# Substitutions in a nanobody designed against a Muribaculaceae nitroreductase family protein

Target, a nitroreductase family protein: MSLGSKKRRPFTELFYDRDFEHPLSPKNRFGLALEMMRLAPSSTNSQPWRAVVADDTVHFYYKPLSKSSVLDCGIGICHFHETEKYQSHNGKFFKATCPPVSHESWKYLYSYKSNS

Starting nanobody (VHH): QVQLVESGGGSVQAGGSLRLSCAASGNLDVIVVFGWFRQAPGKEREGVAALALIFGSTYYADSVKGRFTVSLDNAKNTVYLQMNSLKPEDTALYYCAASPWFDSTGVLNESEYDYWGQGTQVTVSA

The predicted pose of the binder on its target:
Amino acid sequence: MSLGSKKRRPFTELFYDRDFEHPLSPKNRFGLALEMMRLAPSSTNSQPWRAVVADDTVHFYYKPLSKSSVLDCGIGICHFHETEKYQSHNGKFFKATCPPVSHESWKYLYSYKSNS
Amino acid sequence: QVQLVESGGGSVQAGGSLRLSCAASGNLDVIVVFGWFRQAPGKEREGVAALALIFGSTYYADSVKGRFTVSLDNAKNTVYLQMNSLKPEDTALYYCAASPWFDSTGVLNESEYDYWGQGTQVTVSA
Repeated sequence: MSLGSKKRRPFTELFYDRDFEHPLSPKNRFGLALEMMRLAPSSTNSQPWRAVVADDTVHFYYKPLSKSSVLDCGIGICHFHETEKYQSHNGKFFKATCPPVSHESWKYLYSYKSNS
Repeated sequence: QVQLVESGGGSVQAGGSLRLSCAASGNLDVIVVFGWFRQAPGKEREGVAALALIFGSTYYADSVKGRFTVSLDNAKNTVYLQMNSLKPEDTALYYCAASPWFDSTGVLNESEYDYWGQGTQVTVSA
């Protein structure tokens, strides 16, 4: 049993292209912002953030590992957002009424649509 | 569709405090930001404070920083604006607003908000 693992999950385990069956390339237009999300701190290093990229939109999910997972995911999204702003990339957050891509256990949280 | 109803306005002397309430109802599942705006007679409506639900972050106009606090009671779906150390310049009609879209660079810009209350009057006498 590994509590508070120090190991960082690879980019392709966290981020996906169009659906949860296709890992996202780190060269994607959101690659740097998602990389900063991947490196964000989380409770016990749980790294609960997940994302699916569809065209100009990122759909954020969290793996519900503990009561803190939703907050940790929010911290990760903040790192993503600050990196988008650092690159002078603009966009808007919204919440779809249904998960844009279904997953049996990962919970949809927010989406980000780039303004181009 | 979202309905917003403000309350808690009134008259107070300079240095006093008021707490505004904004009761939200309807399809709140899609709302990601709440904002408070104000309009003094003869002036354009201006952003005062905002609460972005995604981060739990708050934003304030420079003129109210340190005096005003925005908060949310999730159980009551009610957004509050605590206004302390009130000045005559704070006299205005105060509006609650909500949006299904959040852009941090425009969070105090009225054009970013889709839903609006009818407003509650705050009058601060010298």

The site spans target helix residues, including I77, C78, H81 and K85, and strand residues, including K92, F93, F94 and Y110. The nanobody initially meets it through V32 in CDR1, I54 and F55 in CDR2, and W101, F102, D103 and E112 in CDR3. Numbering is sequential along each chain, not by antibody convention.

All structures and binding effects here are computed, not measured. Each mutant is made from and compared with the template, the best design so far.

## 1. W101E and S104E

Once W101E and S104E are adopted, the nanobody is predicted to bind more tightly. At CDR3 position 101, glutamate gives up tryptophan's contact with target F94 but forms a salt bridge with K92. At 104, where serine only grazed the helix, glutamate rests against H81 and pairs with K85. Charge complementarity probably explains the gain, and this mutant becomes the template.

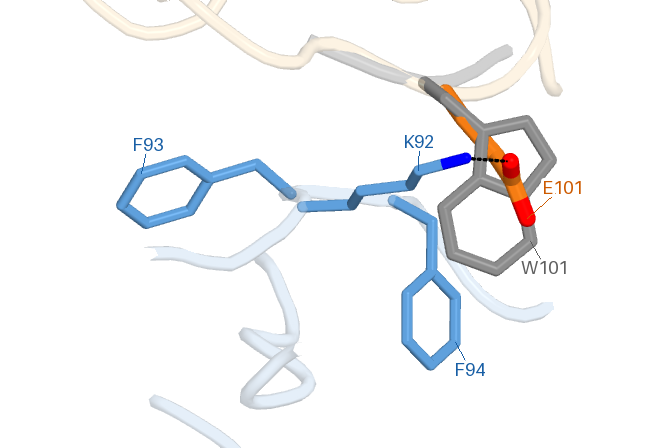
W101E near target K92, F93 and F94, with the old side chain gray, the new one orange and target residues blue. In every panel, a dashed line is a polar contact in that particular model; the text counts only contacts that most of the models share.

## 2. F55L and E104D

According to the prediction, the F55L/E104D mutant binds far worse than the template. Binder F55 nestles among target I77, C78, H81 and F93, which the smaller leucine only brushes. Aspartate keeps the K85 salt bridge but loses H81. Both shorter side chains seem to loosen packing against the helix.

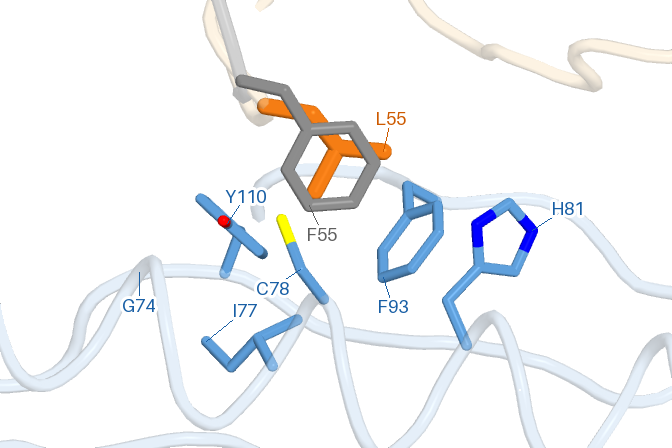
F55L with target G74, I77, C78, H81, F93 and Y110.

## 3. E101W and E104L

With E101W and E104L, predicted affinity falls sharply. Tryptophan regains target F94 and leucine lies against H81 and K85, but neither can form a salt bridge. Nonpolar contact appears to be a poor replacement for charge pairing with these lysines.

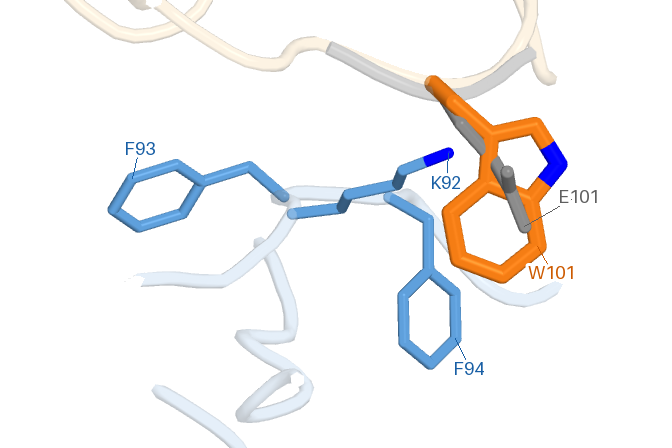
E101W beside target K92, F93 and F94.

## 4. V32I and L53F

In this binder, V32I with L53F reduces modelled binding. Isoleucine adds target F93 to valine's contacts with F94 and Y110, while residue 53 still only skims Y110. Binder E101 stops packing against K92, so the extra bulk may shift the interface slightly.

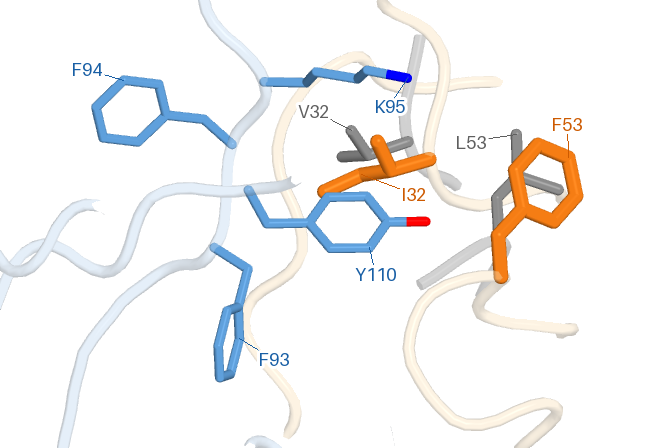
V32I and L53F with target F93, F94, K95 and Y110.

## 5. I54Y and D103L

Once I54Y and D103L are introduced, the nanobody is expected to bind much more loosely. Tyrosine keeps isoleucine's contact with target Y110 but loses F93, and neighboring binder F55 loses H81. Leucine still touches K92 but removes a negative charge beside it. Disturbed CDR2 packing, lost charge or both could be responsible.

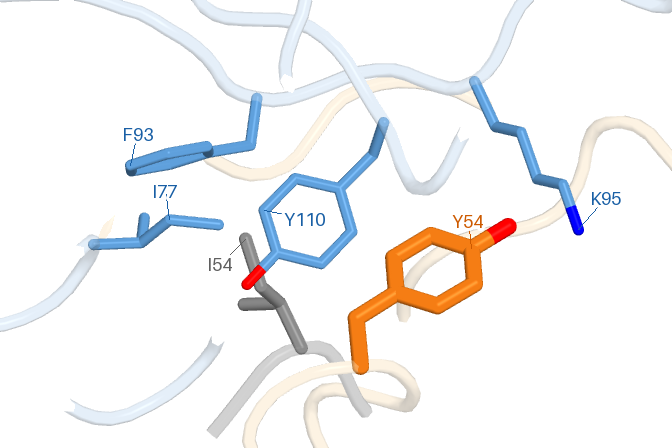
I54Y near target I77, F93, K95 and Y110.

## 6. F55W and F102I

The prediction has F55W/F102I binding far worse than the template. No reliable pose emerges, so the new contacts are unknown. In the template, binder F102 lies against target F93 and their backbones share a hydrogen bond. A β-branched isoleucine might disturb this pairing, and tryptophan might crowd the space F55 fills.

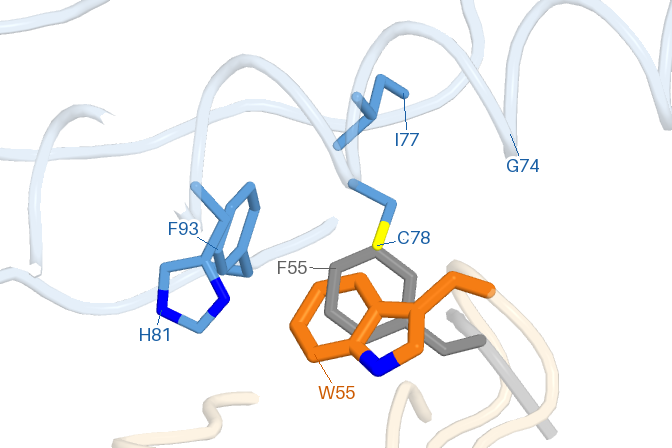
F55W with target G74, I77, C78, H81 and F93.

## 7. F55K and F102L

For F55K with F102L, computed affinity drops steeply, and the binder's placement is again uncertain. Lysine would bring a charge into the largely nonpolar patch around target I77, C78 and F93, while leucine removes the ring at 102. Either could be costly.

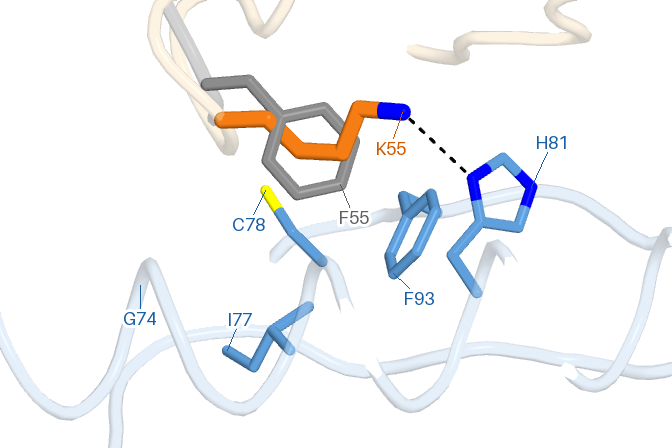
F55K with target G74, I77, C78, H81 and F93.

## 8. V32Y and I54Y

Together, V32Y and I54Y greatly reduce predicted binding and leave no dependable pose. The template's compact V32 and I54 flank target Y110, touching F94 and F93 respectively. Tyrosines may be too large for this arrangement.

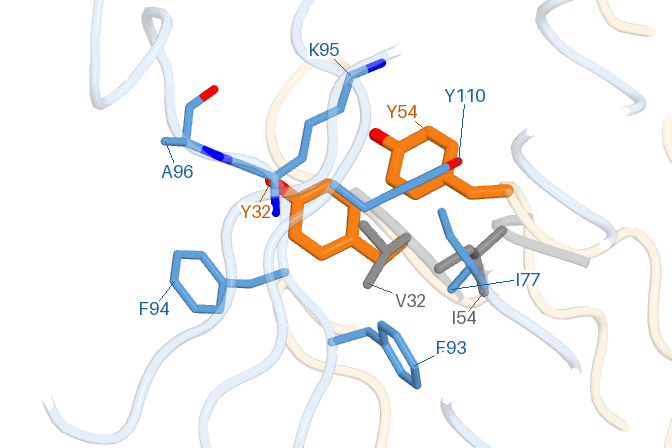
V32Y and I54Y laid onto the template's pose, with target I77, F93, F94, K95, A96 and Y110.

## 9. V32I and E101Q

With V32I and E101Q in place, the nanobody is modelled to bind more loosely. I32 again reaches target F93. Glutamine, similar to glutamate in size but neutral, loses the K92 salt bridge and makes only glancing contacts. The missing charge is a plausible cause, although V32I may contribute.

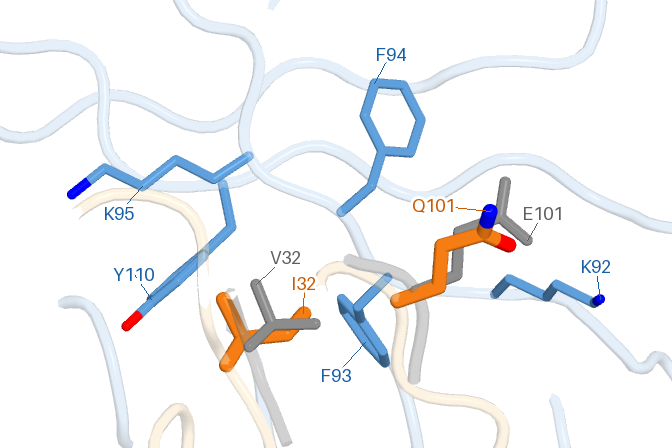
V32I and E101Q with target K92, F93, F94, K95 and Y110.

## 10. L53S and I54V

By prediction, L53S/I54V binds worse than the template. Residue 53, previously in marginal contact with target Y110, gains a backbone hydrogen bond to it, and valine retains isoleucine's contacts with F93 and Y110. These contacts do not explain the decline.

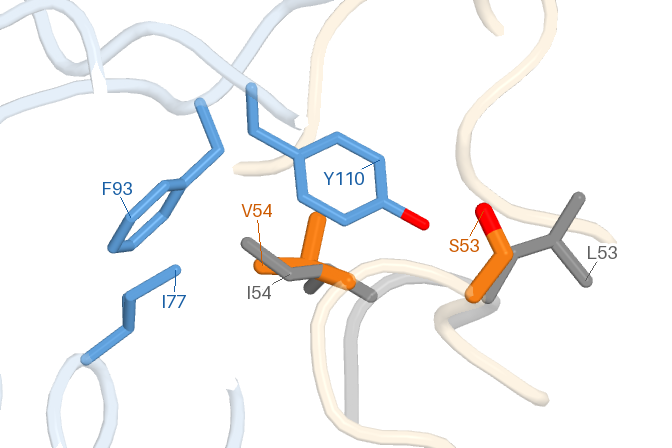
L53S and I54V near target I77, F93 and Y110.

## 11. L53Y and E104N

For L53Y with E104N, expected affinity is much lower, and the complex cannot be modelled with confidence. Tyrosine adds bulk at the edge of target Y110, and neutral asparagine cannot reproduce the salt bridge from binder E104 to K85. Their separate effects are unresolved.

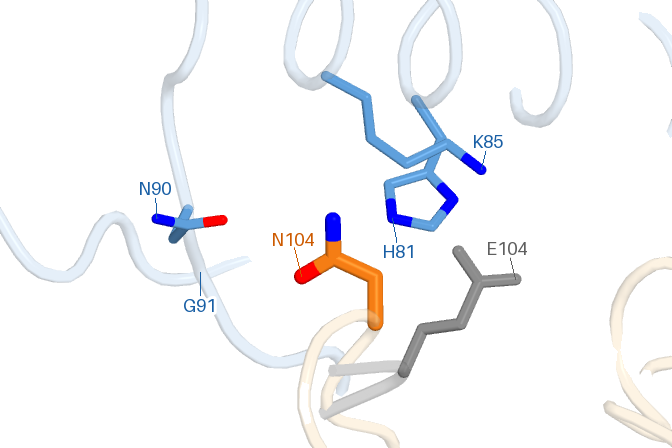
E104N with target H81, K85, N90 and G91.

## 12. E104P and E112G

In this nanobody, E104P with E112G strongly reduces computed binding. Proline touches target H81 and F93 but forfeits the K85 salt bridge. Glycine has no stable target contact, whereas E112 paired with K92. The lost charges probably matter, and both substitutions could also reshape CDR3.

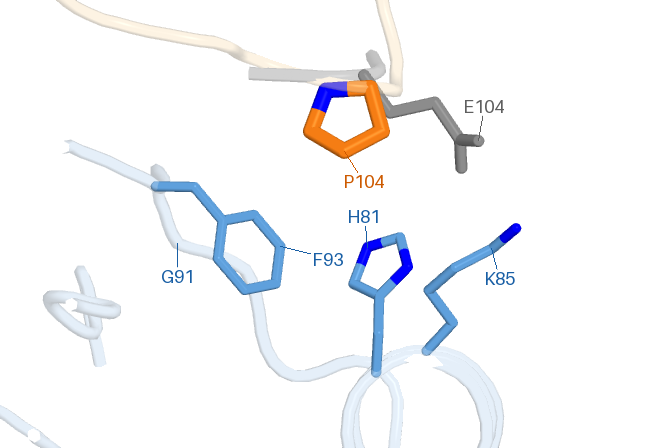
E104P with target H81, K85, G91 and F93.

## 13. L53F and F55L

Once L53F and F55L are made, the binder is predicted to hold the target far more loosely. F53 makes no lasting contact. L55 sits against target F93 and Y110, leaving I77, C78 and H81. As in mutant 2, leucine seems unable to cover the helix as phenylalanine does.

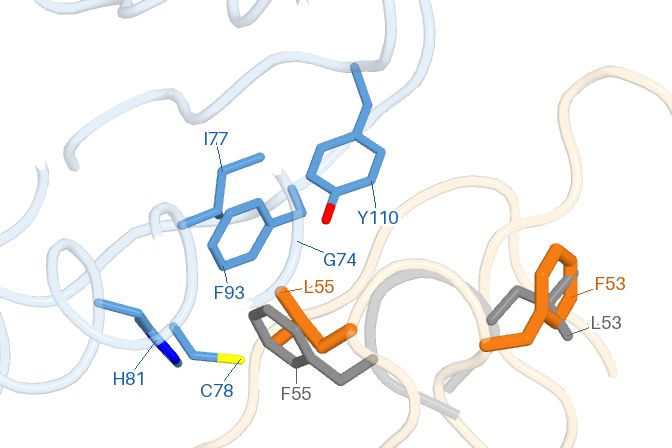
L53F and F55L with target G74, I77, C78, H81, F93 and Y110.

## 14. F55W and F102V

According to the model, F55W/F102V binds far worse than the template, with no trustworthy pose. As in mutant 6, the ring at 55 grows and a β-branched residue replaces F102. Valine does not rescue that combination, suggesting that at least one of the phenylalanines meeting target F93 is hard to replace.

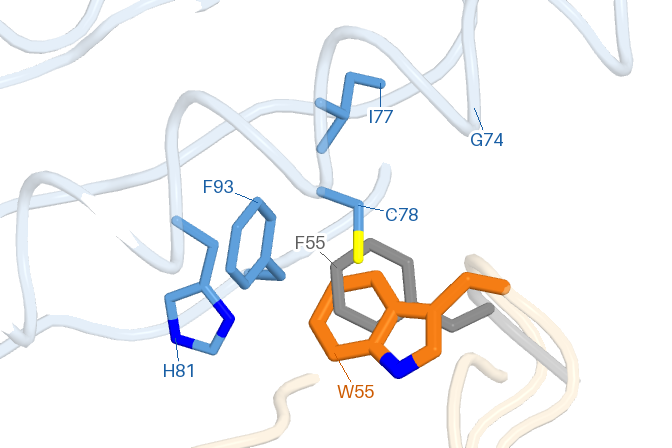
F55W among target G74, I77, C78, H81 and F93.

## 15. P100L and G106K

With P100L and G106K, predicted affinity rises above the template's. Leucine, like proline, only grazes target F93 and F94, and neither glycine nor lysine at 106 makes steady contact. Elsewhere, binder V32 gains contact with K95. Direct contacts from these CDR3 positions do not explain the gain, which may reflect a change in loop conformation. This mutant becomes the template.

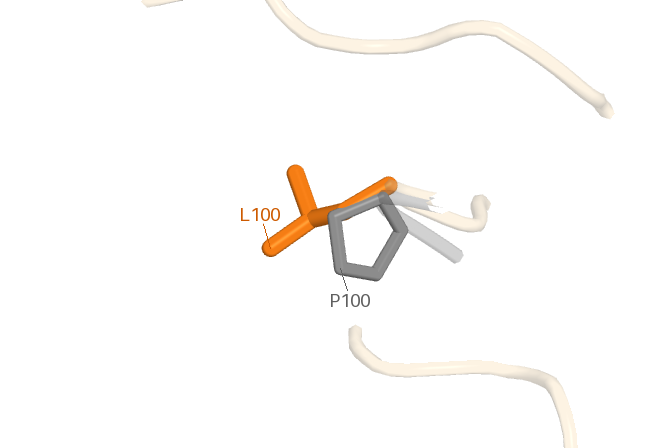
P100L, with no target residue close enough to be drawn.

## 16. F102I and D103F

In this binder, F102I with D103F greatly reduces predicted binding, and no convincing pose is found. The substitutions remove the ring that meets target F93 and the acid beside K92. Because F55 is intact here, the result points to the importance of this CDR3 pair, without separating its members.

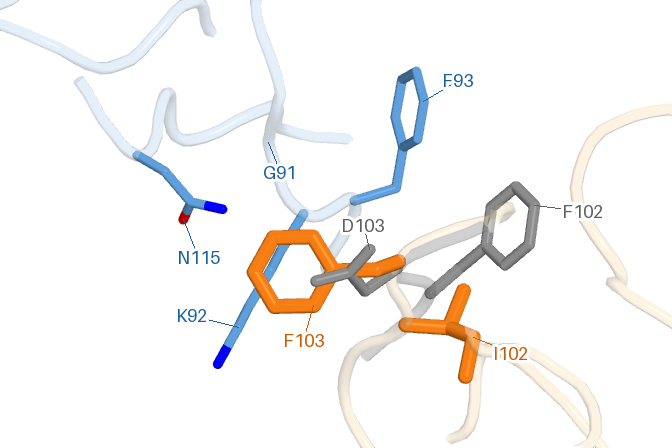
F102I and D103F with target G91, K92, F93 and N115.

## Final design

The best design is mutant 15, which carries P100L, W101E, S104E and G106K. It has a confidently modelled interface and is predicted to bind far better than the starting nanobody.

Final sequence: QVQLVESGGGSVQAGGSLRLSCAASGNLDVIVVFGWFRQAPGKEREGVAALALIFGSTYYADSVKGRFTVSLDNAKNTVYLQMNSLKPEDTALYYCAASLEFDETKVLNESEYDYWGQGTQVTVSA

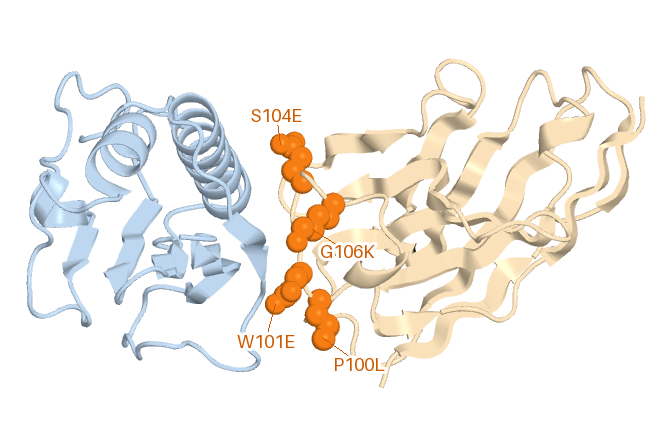
The whole final complex, with the target pale blue, the binder pale orange and side chains that differ from the start as orange spheres.

## What the target wants from a binder

The predictions favor a hydrophobic center bordered by acids. Binder F55 covers target I77, C78, H81 and F93, while F102 meets F93 through both packing and a backbone hydrogen bond. Compact aliphatic residues, V32 and I54, suit the strand surface around Y110, and V30 touches T97. Glutamates at 101 and 104 pair with target K92 and K85, with D103 also against K92. Leucine at 100 and lysine at 106 are favored together, probably indirectly.

The predictions argue against replacing F55 or F102, enlarging 32 or 54, placing aromatics at 53, removing CDR3 acids or shortening E104. Because every mutant combines two substitutions, these preferences are inferred from patterns rather than isolated effects.